Reshaping a helical minibinder against FliT

An arginine juts from one helix of the flagellar protein FliT from Variovorax, a positive charge beside a stretch of greasy side chains. It belongs to the site approached here by a 94-residue minibinder with two helices. Every structure and outcome below is a prediction, and nothing comes from binding measurements.

The target sequence: MNEEDEMARGSEVLHCYSRLAQYASSMAALAVARDWGRLPELELNCAVMIERLKGLPAPETLPEQLRDEARVLIQRIRADQETVVQLVRPQLQSLLSNMGTLNAQKNLSDAYGGTH

The starting binder: DDDDDDDDDDDDINKKQIKLFKRFGKLQVGLNKLTAKMEFAEAKLKKEDDDDDDDDDDEELEKLLAAFAKIEEKEDEVEDIIEALEKKAKKKKQ

Co-folded model of the target and the binder:
């Protein structure tokens, strides 16, 4: 295994995190605009990138420069995802309340961490 | 029953709300899974600062995997809730 092969695999890891950051940013913008219909497609795109990452070197094994880039991207992904979760969870709870079922609302709040 | 015409608009709204709930429920599960994966990756990257990556690392990984498995278990519960709501809406229409 030579250095060119290691750099090519590390570059692909960073490309996957970059794509995830782009998808997460788009999801956050759509959630802020209350455009809920496009979110499931973007979440599926994220899942594809996560699957590709499983076949690539773990980020902690990368050269220091690439590790630093991955850390920044991961932090961006987490921030944007927290925004999406914060906006999606109340919509789910509101739909449960409108349908008038306390048992479903209780079970769902437990499942999605609505317990504070 | 000719009086059922007044209830059809309410039944259509309930069906639309159930479909939206199913979409948001599946979306929330997927977002939680992605969040857990990013938290795991960030935790692994922080260990590269020093040599404290031995024992604590394995415990953090086990906690993240357990949370992921719990999210999958809750996904099945959400599907059951959706099926119950769909049956309730259909039964109300009759």
């Amino acid at each position: 295994m030579n250095e060119e092969d290691e750099m090519a695999r590390g570059s692909e890891v960073l490309h996957c995190y970059s794509r995830l950051a782009q998808y997460a940013s788009s999801m956050a913008a759509l959630a802020v605009a209350r455009d809920w219909g496009r979110l499931p497609e973007l979440e599926l795109n994220c899942a594809v990138m996560i699957e590709r990452l499983k076949g690539l070197p773990a980020p902690e094994t990368l050269p220091e420069q690439l590790r630093d880039e991955a850390r920044v991207l991961i932090q961006r992904i987490r921030a944007d995802q927290e925004t999406v979760v914060q906006l999606v969870r109340p919509q789910l709870q509101s739909l449960l309340s409108n349908m008038g079922t306390l048992n479903a609302q209780k079970n769902l709040s437990d499942a999605y961490g609505g317990t504070h | 029953d000719d009086d059922d015409d007044d209830d059809d608009d309410d039944d259509d709204i309930n069906k639309k709300q159930i479909k939206l709930f199913k979409r948001f429920g599946k979306l929330q599960v997927g977002l939680n899974k992605l969040t857990a994966k990013m938290e795991f990756a960030e935790a692994k990257l922080k260990k590269e600062d020093d040599d404290d990556d031995d024992d604590d690392d394995d415990e953090e990984l086990e906690k993240l995997l357990a949370a992921f498995a719990k999210i999958e278990e809750k996904e099945d519960e959400v599907e059951d809730i959706i099926e119950a709501l769909e049956k309730k809406a259909k039964k109300k229409k009759q």

That arginine is the target's Arg78, initially paired with the binder's Glu39 and Glu42. Farther along the site, the binder's Phe21 and Phe24 rest on a patch that includes the target's Leu92 and Leu95. Each mutant is built on and compared with the template, the best design so far. Changes are always in the binder, in its first helix unless noted.

Here aspartate in place of Thr35 raises predicted binding. Threonine only grazes the target's Gln81, whereas aspartate packs against it and forms a salt bridge with the target's Arg78. The binder's Leu31 also gains a backbone hydrogen bond to that glutamine. Another negative charge beside the arginine probably explains the gain, and this mutant becomes the template.

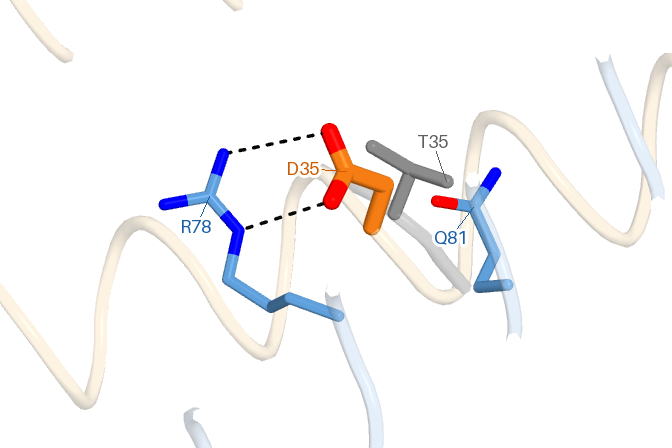
Aspartate in place of Thr35 near the target's Arg78 and Gln81, with the old side chain gray, the new one orange and target residues blue. Only one of the repeated predictions is pictured each time, with dashes for its possible hydrogen bonds; the description keeps to bonds found in a majority of the models.

Under arginine in place of Gln17, valine in place of Ile18, lysine in place of Met38 and methionine in place of Lys44, predicted affinity goes down sharply. No reliable binding arrangement emerges. In the template, Met38 nestles among the target's Tyr17, Ile74, Ile77 and Arg78. Lysine would bring positive charge into a largely greasy pocket beside an arginine, a plausible culprit, though any of the changes could contribute.

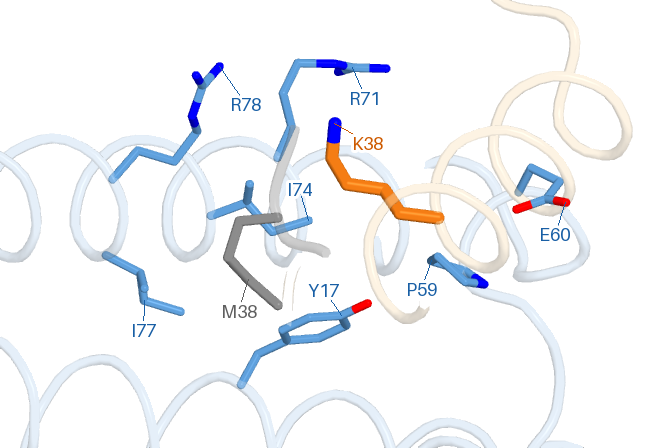
Lysine in place of Met38, overlaid on the template's pose, with the target's Tyr17, Ile74, Ile77 and Arg78.

Binding-wise, the mutant with phenylalanine in place of both Leu34 and the second helix's Leu85 is predicted to be impaired. Its position on the target becomes uncertain. Leu34 fits against the target's Cys46, Ile50, Ile77 and Gln81, and Leu85 against the target's Met99. A rigid ring may fit poorly at either spot.

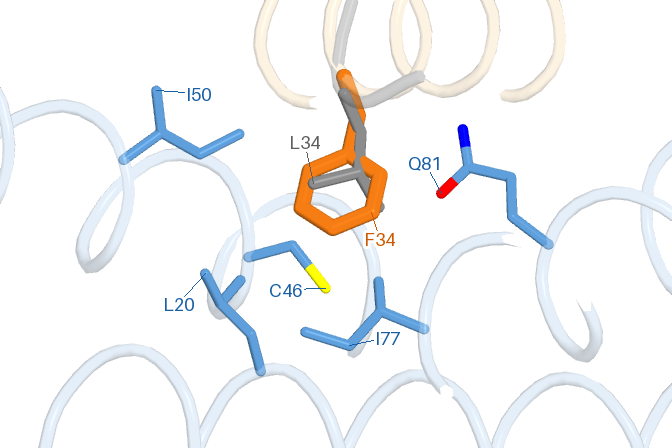
Phenylalanine in place of Leu34, with the target's Cys46, Ile50, Ile77 and Gln81.

Model output for arginine in place of Leu45 shows greatly impaired binding. Leucine lies against the target's Pro59, Ala70, Arg67 and Arg71, while the mutant finds no dependable placement. Arginine side chains offer greasy stems for a leucine to lean on, but their charged tips probably repel another arginine.

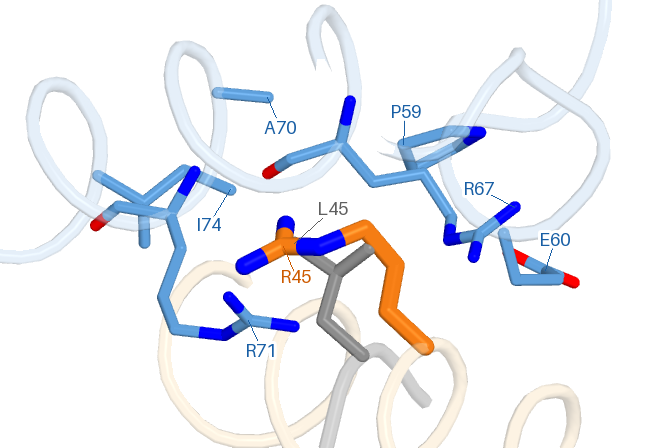
Arginine in place of Leu45, overlaid on the template's pose, with the target's Pro59, Arg67, Ala70 and Arg71.

For isoleucine in place of Glu42, the computed effect on binding is unfavorable. Glutamate touches the target's Ile74 and pairs with its Arg78. Isoleucine instead leans on the target's Arg71, and the binder shifts, losing contacts at Leu34 and Leu45. The new packing apparently cannot repay the lost salt bridge.

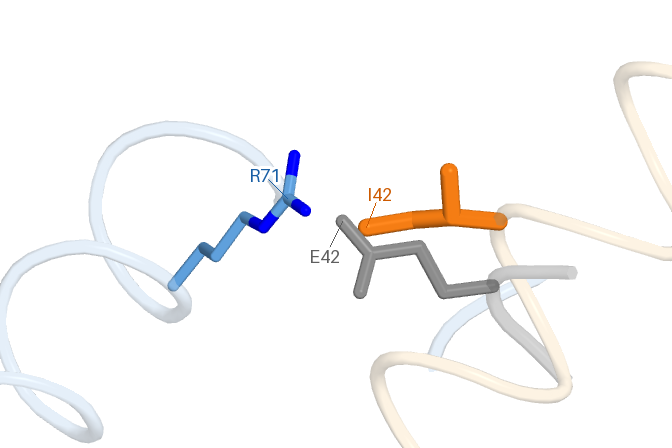
Isoleucine in place of Glu42 beside the target's Arg71, with the template overlaid on the mutant's pose.

Put simply, with asparagine in place of Leu20 and glutamate in place of Lys91, the binder is predicted to stick about as before. Asparagine keeps leucine's contact with the target's Leu95, and position 91, in the second helix, makes no lasting contact either way. Both positions seem tolerant, and the template stays.

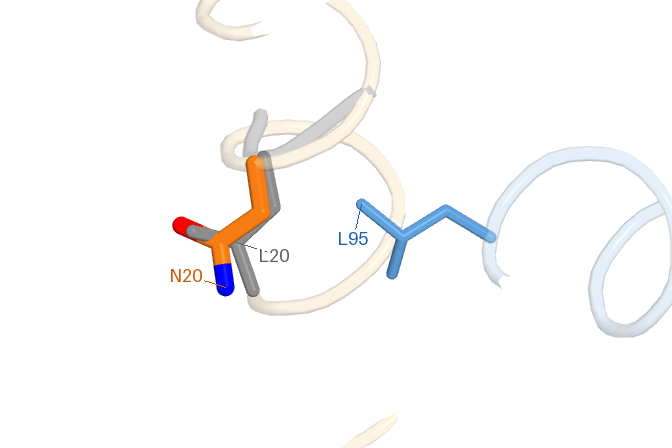
Asparagine in place of Leu20 beside the target's Leu95.

Here phenylalanine in place of Leu27, together with lysine in place of Glu42, lowers predicted binding. The complex cannot be modelled with confidence. The ring may crowd the space leucine fills among the target's Leu39, Glu43 and Val88, while lysine would turn attraction to the target's Arg78 into repulsion. Either could be responsible.

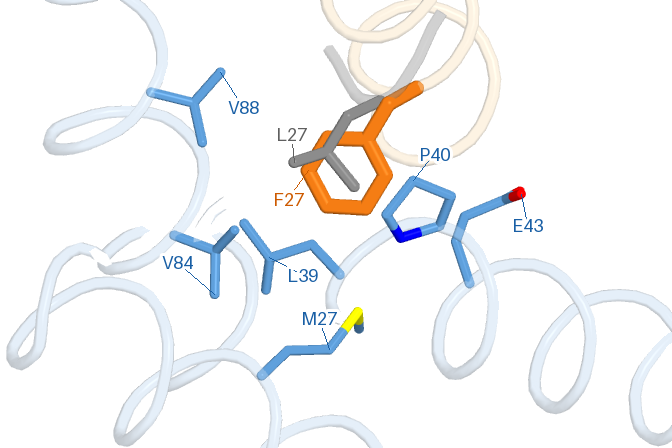
Phenylalanine in place of Leu27, with the target's Leu39, Glu43 and Val88.

Under lysine in place of Glu39, phenylalanine in place of Lys44, lysine in place of Leu45 and threonine in place of Asp49, predicted affinity falls steeply. No trustworthy arrangement remains. In the template, Glu39 touches the target's Arg78, Lys44 its Glu60, and Leu45 and, faintly, Asp49 its Arg71. Removing acids and adding lysines opposite these arginines is a likely cause, though no single change can be blamed.

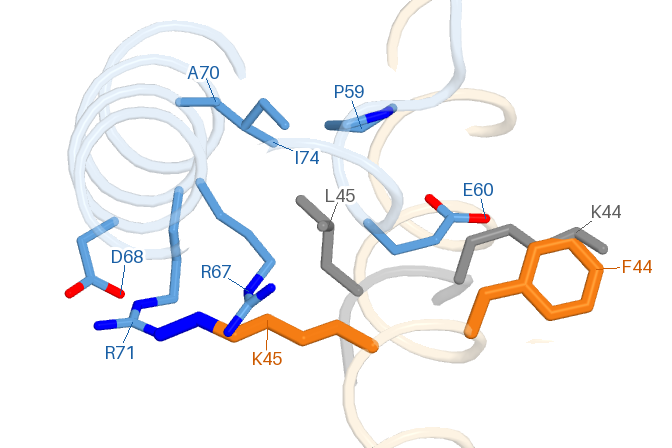
Lysine in place of Leu45 and phenylalanine in place of Lys44, with the target's Pro59, Glu60, Arg67 and Arg71.

Binding-wise, the mutant with tyrosine in place of Leu27 is severely impaired in the prediction. Leucine's snug position against the target's Leu39, Glu43 and Val88 gives way to an uncertain complex. This change stands alone, and with the earlier phenylalanine it suggests that the space is too tight for an aromatic ring.

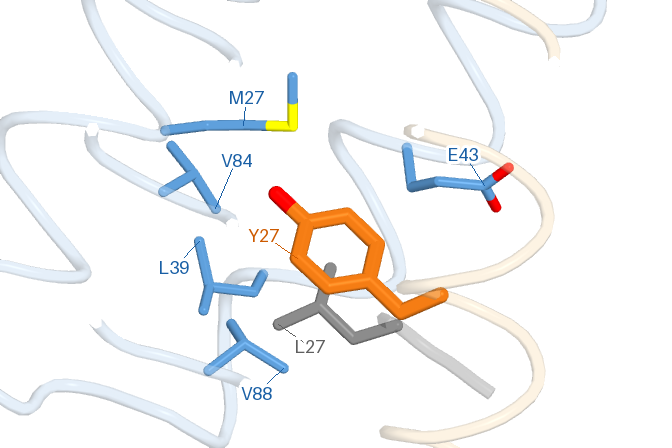
Tyrosine in place of Leu27, with the target's Met27, Leu39, Glu43 and Val88.

Model output for arginine in place of Leu34 with isoleucine in place of Leu45 shows improved binding. Arginine keeps leucine's packing on the target's Cys46, Ile50 and Gln81, and adds a salt bridge to its Glu43 and a hydrogen bond to Gln81. A long, flexible stem with a charged tip can serve both greasy and polar neighbors. Isoleucine keeps position 45 hydrophobic, against the target's Pro59, Glu60 and Arg71. The binder's Glu42 gains a hydrogen bond to the target's Gln75, while its Leu31 loses the one to Gln81. The two changes share the credit and both enter the template.

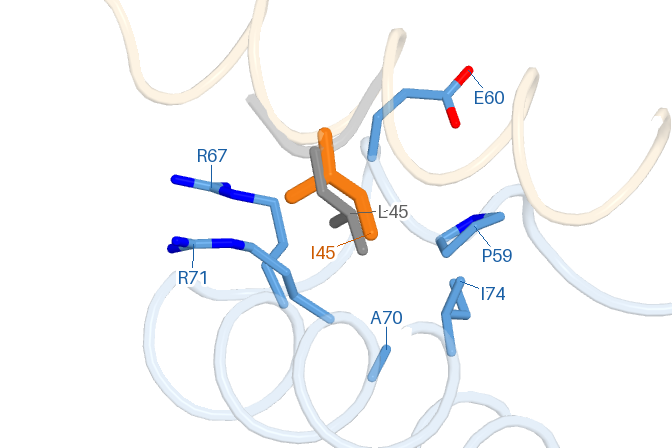
Isoleucine in place of Leu45, with the target's Pro59, Glu60, Arg67 and Arg71.

For aspartate in place of Arg34, the computed effect on binding is strongly unfavorable. The salt bridge to the target's Glu43 becomes an encounter between negative charges, packing shrinks to the target's Ile50, and the binder shifts. Aspartate seems both too short and oppositely charged to what this spot favors.

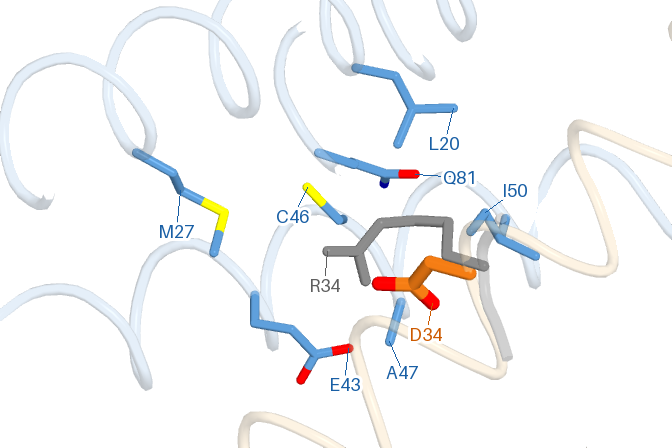
Aspartate in place of Arg34, with the target's Glu43, Cys46, Ile50 and Gln81.

With phenylalanine in place of Asn14, asparagine in place of Gln17, leucine in place of Phe24 and methionine in place of Lys88, the binder is, put simply, predicted to stick more tightly. Phe14 reaches the target's Leu102, and Met88, in the second helix, reaches its Asn103, where the old residues made no lasting contact. Asn17 still touches the target's Leu95 and Met99. Leu24 lets go of the target's Leu95 but keeps its Trp36, Val88, Gln91 and Leu92, and the binder's Leu20 now meets that tryptophan too. Broader packing may explain the gain, though no change is isolated. All four join the template.

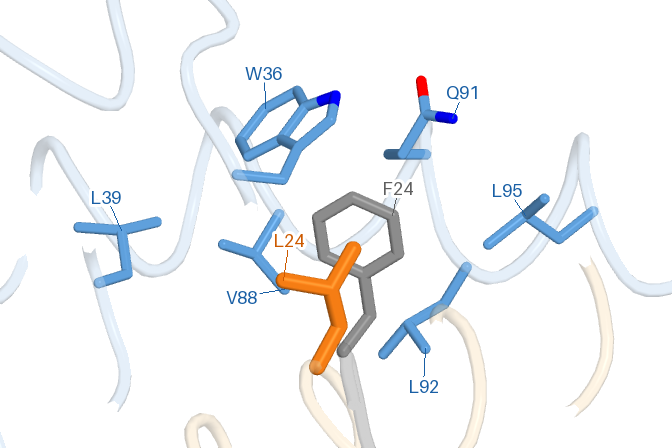
Leucine in place of Phe24, with the target's Trp36, Val88, Gln91, Leu92 and Leu95.

Here leucine in place of Met38 keeps predicted binding roughly steady. Leucine misses the target's Tyr17 but retains its Ile74, Ile77 and Arg78, so a similarly sized hydrophobic residue seems sufficient. The template keeps methionine.

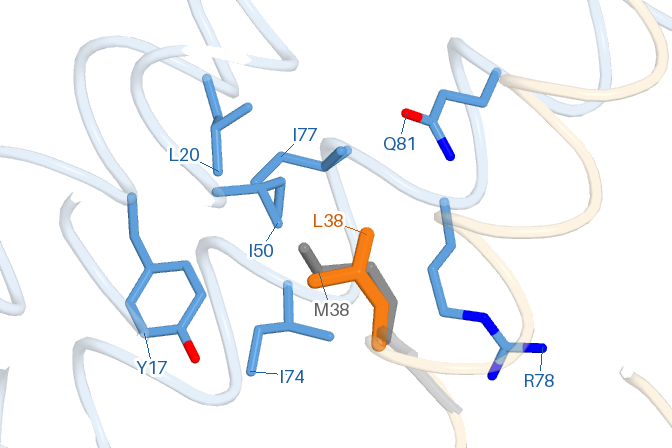
Leucine in place of Met38, with the target's Tyr17, Ile74, Ile77 and Arg78.

Under glutamate in place of Asp4 plus leucine in place of Met38, predicted affinity holds about steady. Leucine makes the same contacts as before, and position 4, in the acidic opening loop, has no stable partner with either side chain. Neither change is kept.

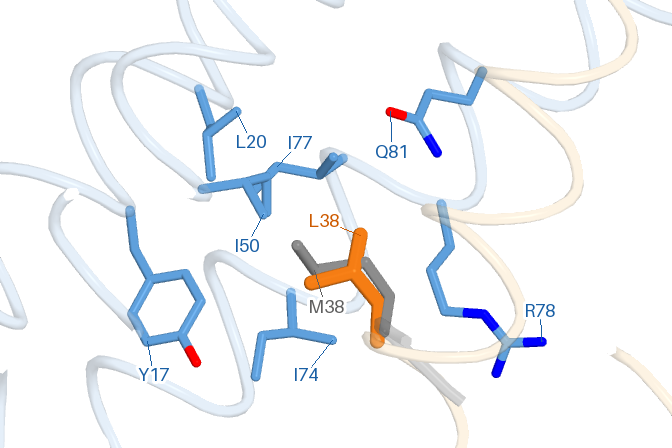
Leucine in place of Met38 in this mutant, with the target's Tyr17, Ile74, Ile77 and Arg78.

Binding-wise, the mutant with tyrosine in place of Asp1, asparagine in place of Phe14, glutamate in place of Arg34 and isoleucine in place of Lys92 is predicted to be heavily impaired. The binder sits differently altogether. Glu34 abandons the target's Glu43 for its Tyr17 and Leu53, and Asn14 meets the target's Leu95 instead of Leu102. Ile92, in the second helix, finds the target's Met99, while the loop's Tyr1 makes no lasting contact. The acid at 34 is the leading suspect, given the aspartate result, but the other changes may contribute.

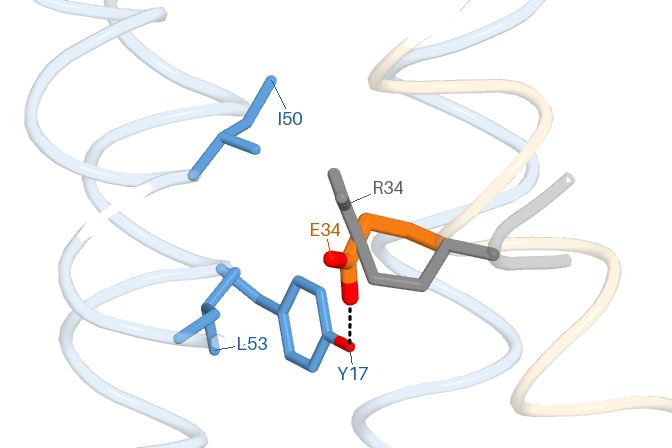
Glutamate in place of Arg34 near the target's Tyr17, Ile50 and Leu53, with the template overlaid on the mutant's pose.

Model output for glutamate in place of Asp57 shows essentially unaltered binding. This second-helix position has no stable target contact before or after, so lengthening the acid probably matters little. The template is retained.

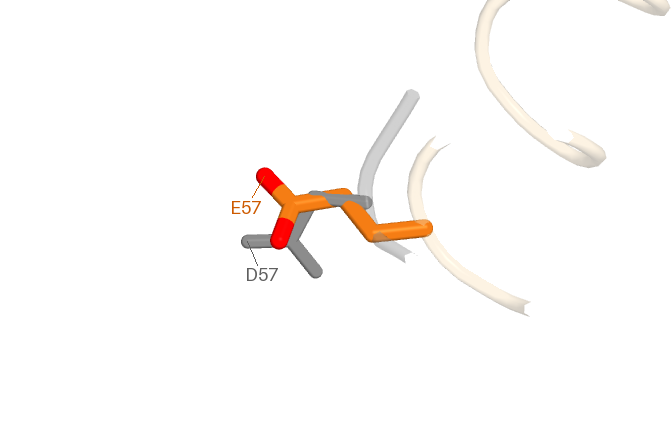
Glutamate in place of Asp57, with no target residue near enough to draw.

The best design overall is the template carrying Phe14, Asn17, Leu24, Arg34, Asp35, Ile45 and Met88. It is predicted to bind far better than the starting binder, with a confidently modelled interface.

Its sequence: DDDDDDDDDDDDIFKKNIKLFKRLGKLQVGLNKRDAKMEFAEAKIKKEDDDDDDDDDDEELEKLLAAFAKIEEKEDEVEDIIEALEKMAKKKKQ

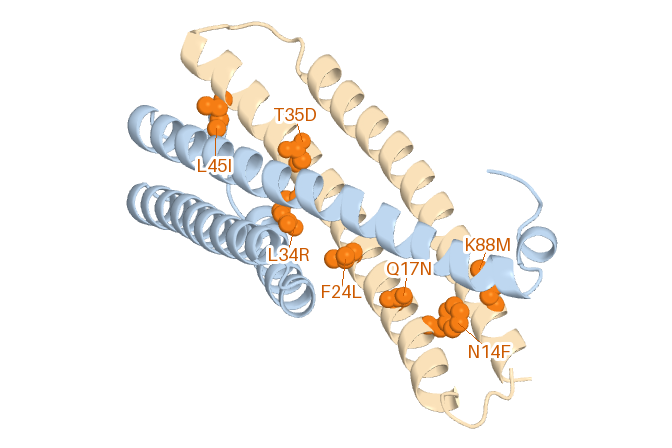
The final complex, with the target pale blue, the binder pale orange and side chains that differ from the start as orange spheres.

The predictions favor a long binder helix that matches the target's alternating greasy and charged patches. Acids at binder positions 35, 39 and 42 surround the target's Arg78, and arginine at 34 reaches the target's Glu43 while packing along the way. Position 27 suits leucine, 38 methionine or leucine, and 45 leucine or isoleucine. Hydrophobic residues at binder positions 14, 21, 24 and 31 cover the surface running from the target's Val84 to its Leu102, with support from 85 and 88 in the second helix. The predictions argue against aromatic rings at 27, acids at 34, giving up the acid at 42, and positive charge facing the target's arginines, most clearly at 45.